# Minibinder recognition of an IclR-type helix-turn-helix protein

The target was an HTH iclR-type domain-containing protein from Chloroflexota.

Target sequence: MAFWHSKQEERELMDQLIRQNPGIRPAELARLLGVHRATVLRRLPSMEEAGYLYSEDERGGLYPFKRIR

Starting binder: NELPFRFSSSDRRLLRRLLRRIGSPREQKRAIRELARQIRREFERNGLRRVELNLEVSTRAGSLRVRAIAEPQLDEQGNPVIVVYFEEAEIV

Predicted complex (target, then binder):
Amino acid sequence: MAFWHSKQEERELMDQLIRQNPGIRPAELARLLGVHRATVLRRLPSMEEAGYLYSEDERGGLYPFKRIR
Amino acid sequence: NELPFRFSSSDRRLLRRLLRRIGSPREQKRAIRELARQIRREFERNGLRRVELNLEVSTRAGSLRVRAIAEPQLDEQGNPVIVVYFEEAEIV
């Protein structure tokens, strides 16, 4: 860990990884972020509160989400 | 061809909370798979359009009842996918 990241920078990185890897599961996302799977799962509600919306397939793979009017 | 489907992440989280009352992760996955199967069956019957669904899945703890909106969308590659939003979900 060579430098500090703000909470917003952490959210942007997580969002970027999901957008670049549609269908990524929480375990793999956690590995790429260097955190435990449980941490990813806890962050998703806070990401949602910050306006980053996702959908999940039957197996829990994460996708960018747009609600179509 | 079988269309993939997705839940909004908030509704998936609600579903996980309800299913913890049922038991093991294996039993929870079985309930989700059955819910998915019923949703696909409704789409096959109704065609690719937005629909309101009332679904029921039997579990050891009772019946999982879901009122939901399901609609076709395009995924990131332009392929069809079914997206589901819960209006109500409960164990009865």

All structures were predicted, and effects on binding were estimated from those modelled interfaces rather than measured.

## The strands facing target Phe65 and Tyr63

The first mutant, S8H with Y85F, ranked lower than the starting binder, which remained the working design. Ser8 in the binder's first strand had rested against target Phe65, and Tyr85 in its fourth strand against target Phe65 and Arg67. The mutant could not be placed reliably on the target. A bulky histidine may have crowded Phe65, but its effect could not be separated from the loss of the tyrosine hydroxyl.

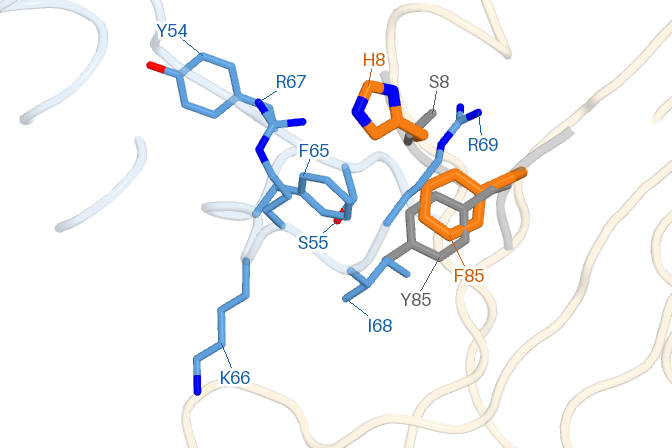
S8H and Y85F near target Tyr54, Phe65 and Arg67, with old side chains gray, new ones orange and target residues blue. Here and below, any dashes link polar atoms that lie close in one sampled model; the text counts only contacts that most of the models share.

Y85L alone left the ranking about the same and was not adopted. The leucine kept the contact with target Phe65 and met Ile68 in place of Arg67, while binder Ser9 stopped packing against target Tyr54. An aromatic ring therefore seemed dispensable at position 85.

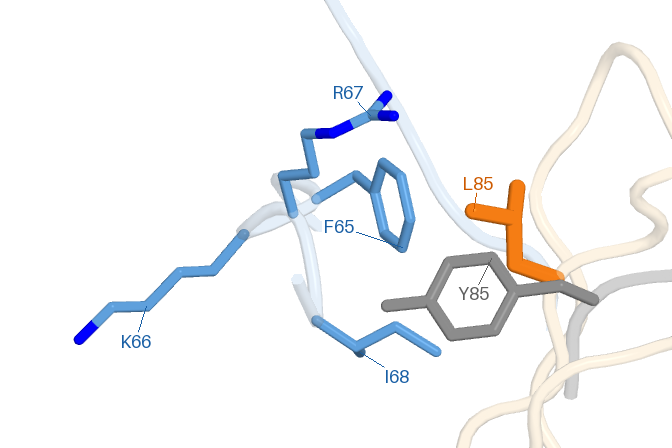
Y85L beside target Phe65, Arg67 and Ile68.

Together, R6P and E76D were predicted to impair binding. Arg6, in the binder's first strand, had lain across target Ser55, Glu56 and Tyr63, and the binder's loop residue Glu76 had touched target Pro22. No dependable complex emerged. Proline can distort a strand and aspartate has less reach than glutamate, so either substitution could have contributed.

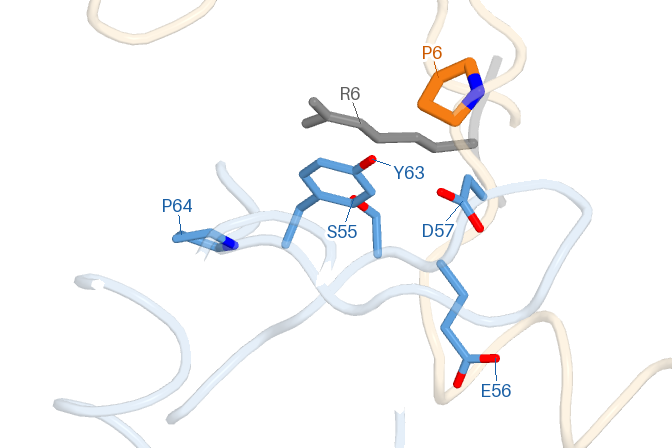
R6P overlaid on the earlier pose, near target Ser55, Glu56 and Tyr63.

## The target's glutamates

R13V made the binder less likely to bind, by the model. Arg13, in its first helix, had packed against target Pro45 and formed a salt bridge with Glu48. The mutant's position was uncertain, but a short, uncharged valine could not have replaced that ion pair, and its branched side chain may also have suited the helix poorly.

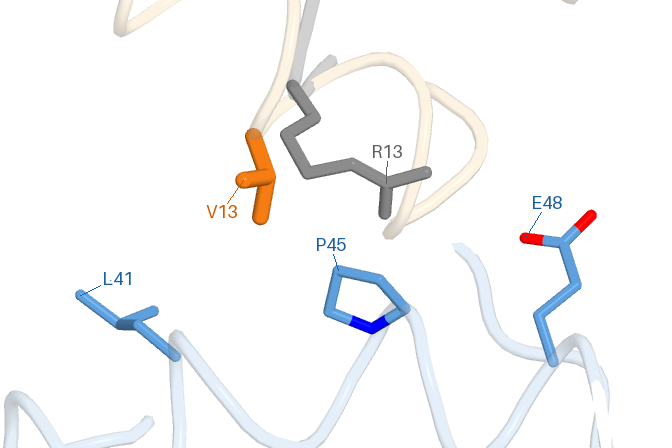
R13V with target Leu41, Pro45 and Glu48.

A mutant carrying I32F and R40Y, both in the binder's second helix, ranked lower. Ile32 had made no consistent contact with the target, whereas Arg40 had formed a salt bridge with target Glu58. The model found no convincing arrangement for the new pair. Lost charge pairing and disturbance of the binder's own fold by the larger phenylalanine were both plausible causes.

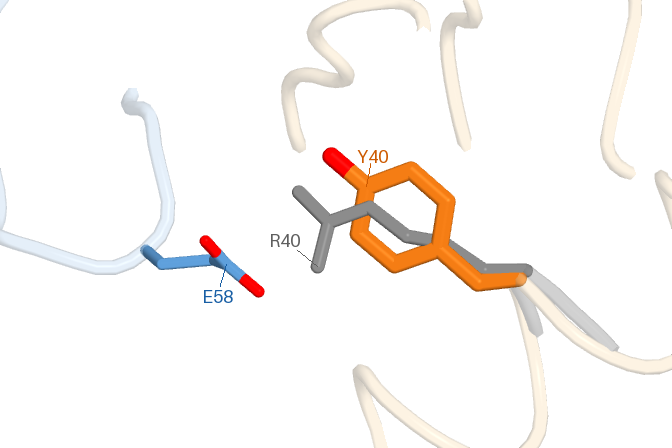
R40Y superimposed on the earlier pose, beside target Glu58.

The substitution F5R, in the binder's first strand, was predicted to impair binding. Phe5 had leaned against target Glu58, and with arginine there the complex became ill defined. Although arginine can pair with glutamate, a nearby opposite charge was apparently no substitute for the ring.

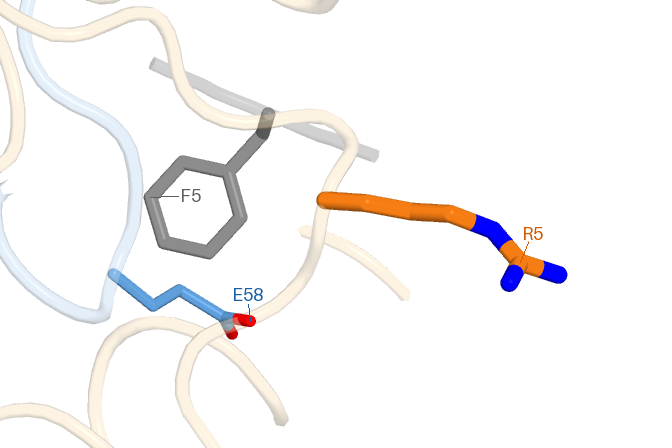
F5R laid onto the earlier pose, next to target Glu58.

At the same position, F5N ranked lower than the working design. Asparagine offered a smaller, polar surface to target Glu58, and no reliable placement resulted. Taken with F5R, this suggested that the hydrophobic ring mattered, whether for covering the glutamate's methylene groups or for supporting the binder's fold.

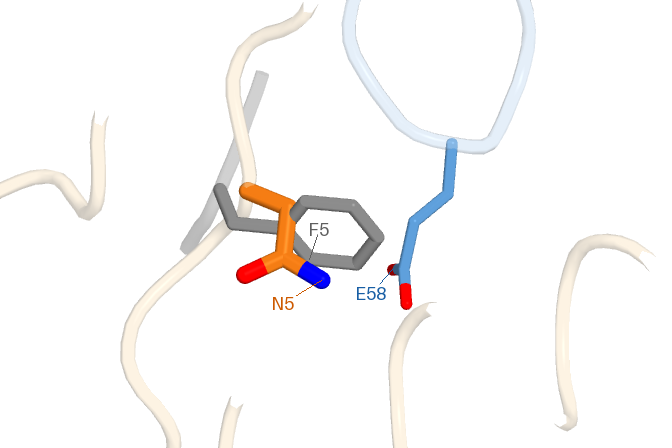
F5N and target Glu58, shown in the earlier pose.

With R6N, the model judged binding less likely. The binder's long Arg6 side chain had spanned target Ser55, Glu56 and Tyr63, whereas the mutant had no settled position. Asparagine probably lacked the reach to cover that patch, and it also removed a positive charge beside an acidic stretch of the target.

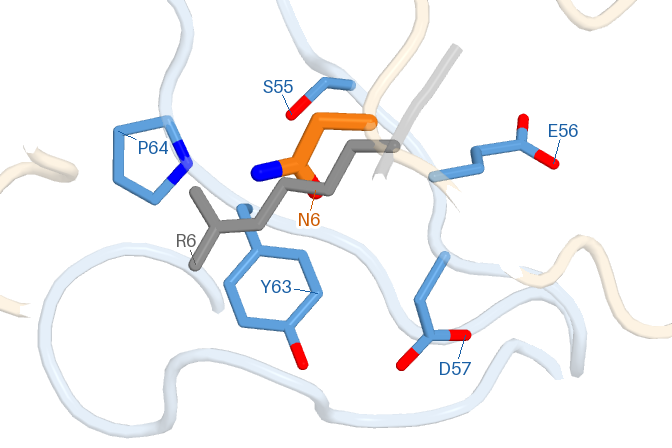
R6N overlaid on the earlier pose, with target Ser55, Glu56 and Tyr63.

Combining R6N with R16N gave a lower rank. Arg16, in the binder's first helix, had formed a salt bridge with target Glu56, which neutral asparagine could not reproduce, and the docking was again uncertain. Because R6N was unfavorable by itself, this mutant did not establish a separate cost for R16N.

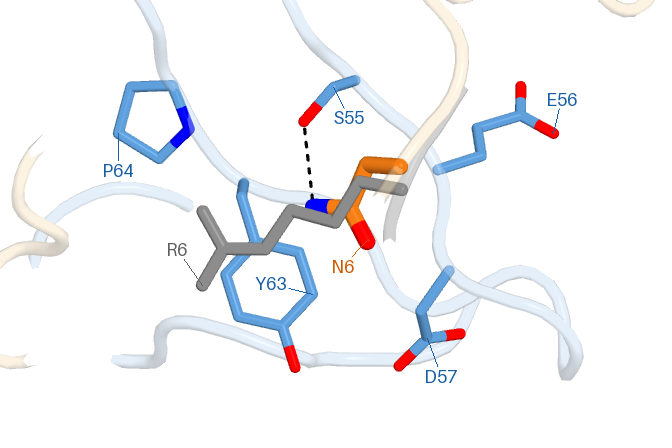
R6N in the double mutant, near target Ser55, Glu56 and Tyr63.

The pair F7D and R16G was predicted to impair binding. In the binder's first strand, Phe7 had shared a main-chain hydrogen bond with target Glu56, the same residue that binder Arg16 engaged. No trustworthy new contacts could be read. Aspartate could in principle keep a backbone bond, but adding an acid while removing an arginine may have repelled this acidic surface, and glycine may have loosened the helix.

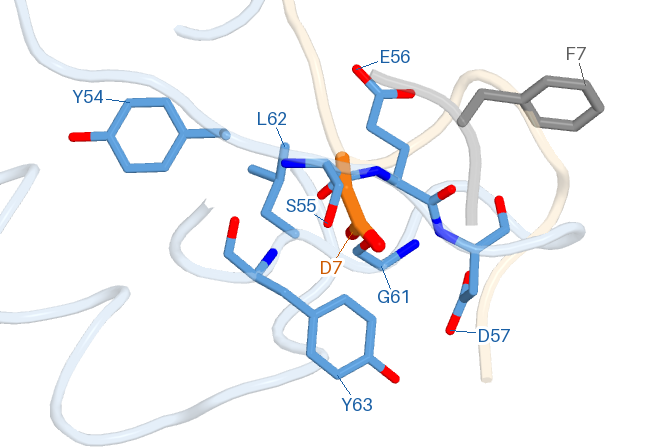
F7D set on the earlier pose, near target Ser55, Glu56 and Asp57.

## The binder's first helix and its strands

R12M with Y85L ranked higher, and this mutant became the working design. In the binder's first helix, Met12 packed against target Glu56 as Arg12 had. Binder Leu85 only grazed target Phe65 and Ile68, and binder Glu76 lost its contact with target Pro22. Since Y85L alone had been neutral, the gain pointed to R12M, by itself or in concert with the leucine. The contacts did not reveal why, though methionine may have preserved the packing while easing repulsion within an arginine-rich helix.

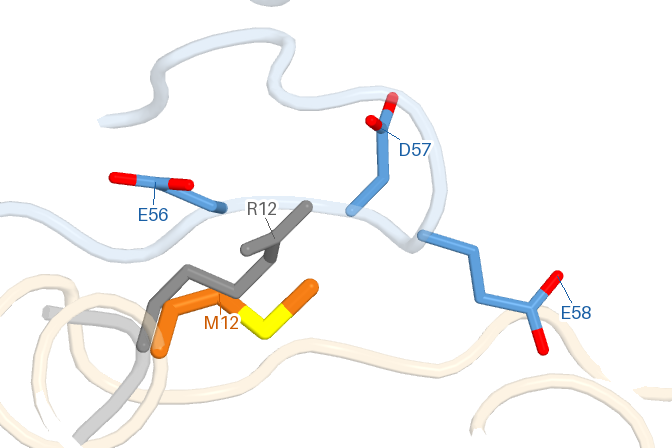
R12M beside target Glu56, Asp57 and Glu58.

By the model, a mutant bearing R13P and L85A was far less likely to bind. It gave up the binder arginine that met target Pro45 and Glu48, shortened the side chain that brushed Phe65 and Ile68, and could not be docked with confidence. Proline's tendency to break helices made R13P a reasonable suspect, although neither substitution was tested alone.

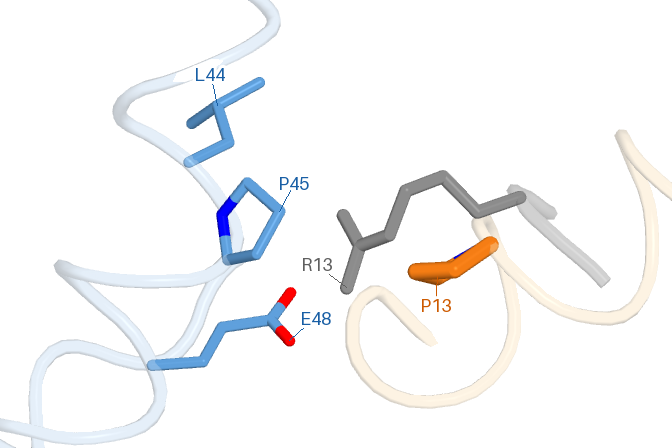
R13P superimposed on the earlier pose, with target Leu44, Pro45 and Glu48.

F5H and R6G together ranked far lower. In the working design, Phe5 had lightly touched target Glu56, Asp57 and Glu58, while Arg6 had covered Ser55, Glu56 and Tyr63. The mutant's binding mode was unresolved. As with earlier substitutions at these positions, lost side-chain packing was a likely cause, perhaps compounded by glycine's flexibility in a strand.

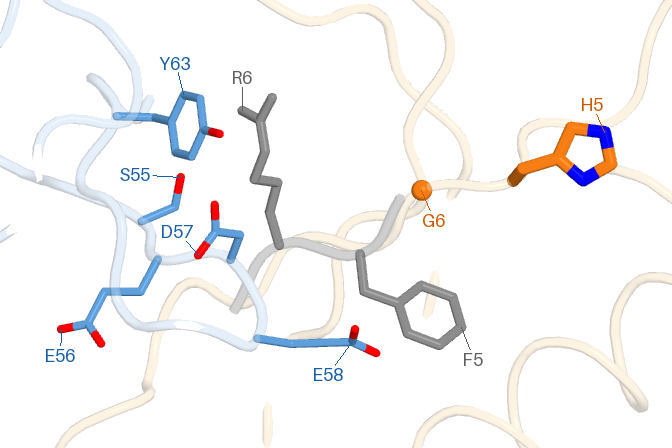
F5H and R6G laid onto the earlier pose, near target Glu56, Glu58 and Tyr63.

## The rim of the interface

The substitutions S10R and E76Y were predicted to improve binding, and both were carried forward. In the binder's first helix, Ser10 had scarcely reached target Glu48, whereas Arg10 packed against it. In the binder's loop, Glu76 had by then been resting on target Pro64, and Tyr76 covered both Pro64 and Pro22. Binder Phe7 also gained contact with target Glu58, and binder Ser9 with target Ser55. Arginine complements an acidic neighbor and aromatic rings stack well on prolines, so either substitution might have supplied the gain.

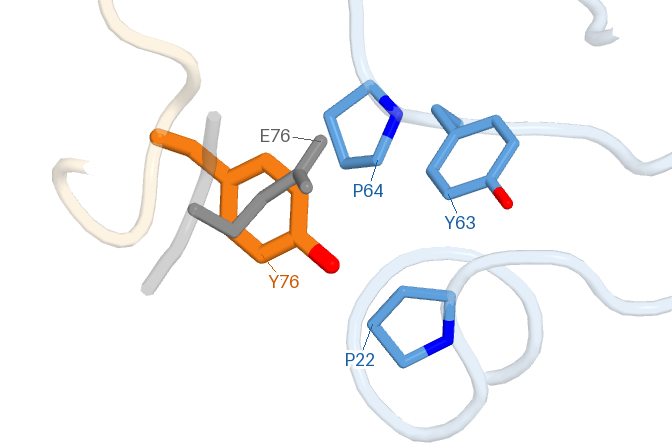
E76Y with target Pro22, Tyr63 and Pro64.

R40V combined with E71R ranked lower than this working design. Binder Arg40 had been in marginal contact with target Glu58, as had Glu71, in the binder's third strand, with target Ile68. Neither replacement held a steady contact. Binder Arg6 picked up packing against target Ser55, but the newly gained contacts of binder Phe7 and Ser9 disappeared. The penalty may have reflected those shifts or a weaker attraction to target Glu58.

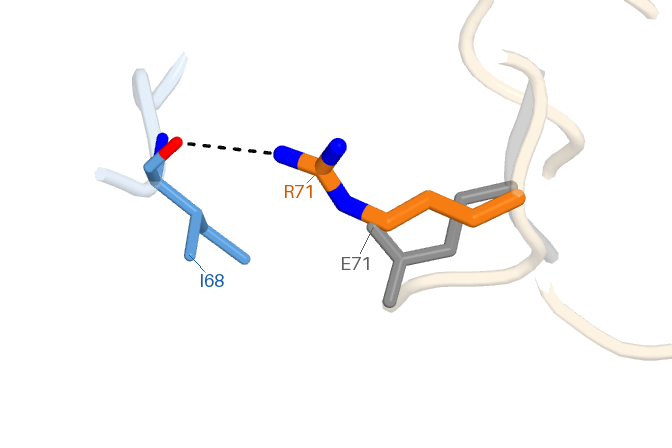
E71R near target Ile68.

## The junction of the binder's first strand and helix

S8P made binding more likely, by the model, and joined the working design. Pro8 lay against target Phe65, as the serine had. Binder Ser9 gained a hydrogen bond to the backbone of target Tyr54, and binder Arg6 gained contact with target Ser55. Meanwhile, binder Ser9, Arg10 and Leu85 lost their packing against target Ser55, Glu48 and Phe65, respectively. Proline plausibly offered the aromatic ring a compact nonpolar partner and stiffened the backbone just before the helix, which the histidine tried earlier would not have done.

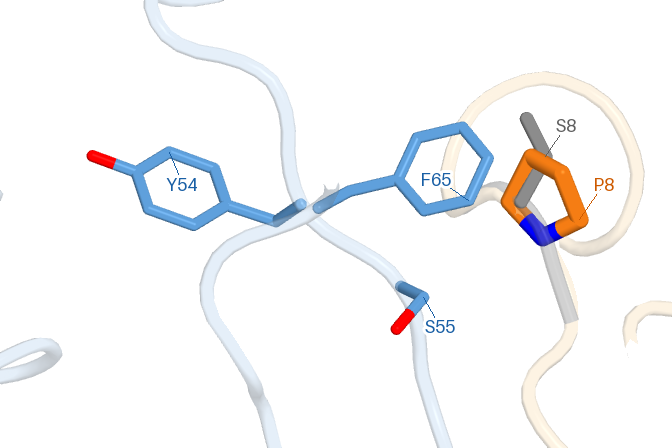
S8P beside target Tyr54, Ser55 and Phe65.

The mutant with S9Q and M12H was predicted to impair binding severely. Ser9, at the start of the binder's first helix, had packed and hydrogen-bonded with target Tyr54 and Glu56, and binder Met12 had rested on Glu56. The binder now sat differently, with Gln9 merely skimming target Pro45 and Glu48 and His12 making no lasting contact. Glutamine may have been too long for the serine's close fit, although the histidine could have shared responsibility.

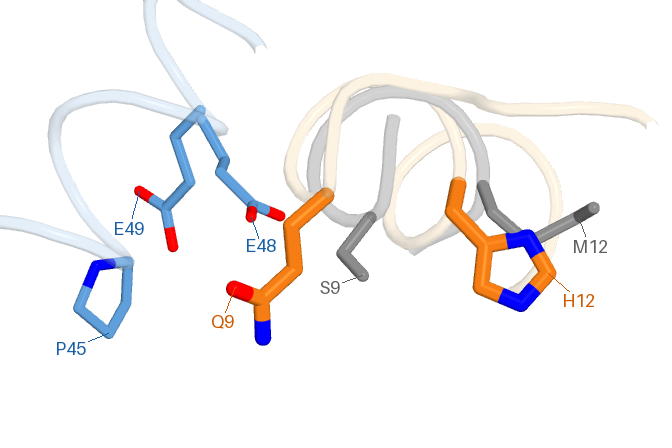
S9Q and M12H near target Pro45, Glu48 and Glu49, with the old binder laid onto the new pose.

## The interface as a whole

The best design carried S8P, S10R, R12M, E76Y and Y85L. It ranked far higher than the starting binder, and its interface was predicted with confidence.

Final sequence: NELPFRFPSRDMRLLRRLLRRIGSPREQKRAIRELARQIRREFERNGLRRVELNLEVSTRAGSLRVRAIAEPQLDYQGNPVIVVLFEEAEIV

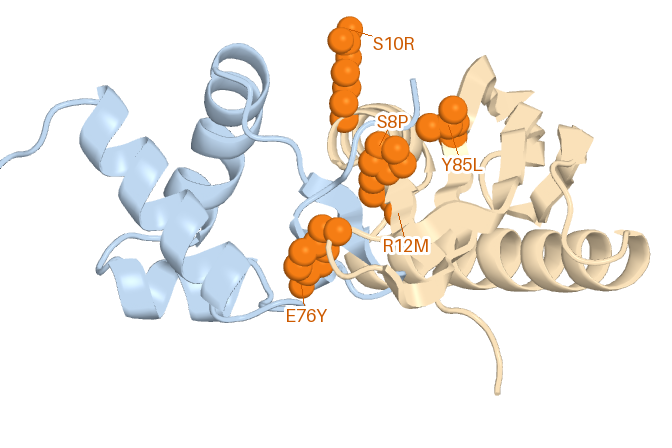
The whole final complex, with the target pale blue, the binder pale orange and side chains that differ from the start as orange spheres.

The predictions favored a binder anchored to the target strand around Tyr54 and Glu56, through the backbone of binder Phe7 and a small, hydrogen-bonding Ser9. Around that anchor, they favored a hydrophobic ring at binder position 5 by target Glu58, a long arginine at 6 across Ser55 and Tyr63, and proline at 8 against Phe65. Binder Arg13 and Arg16 supplied salt bridges to target Glu48 and Glu56, while uncharged methionine appeared to suit position 12.

At the rim, binder Tyr76 over target Pro22 and Pro64 was favored in company with binder Arg10. Binder Gln73 and Val83 met target Ile68 and Phe65 but were never varied, and position 85 accepted either tyrosine or leucine. The predictions argued against polar replacements for binder Phe5 and against shortening Arg6 or Arg13. On the evidence of paired substitutions only, they also discouraged enlarging Ser9, placing an acid at 7, removing Arg40, or putting proline or glycine within the first helix.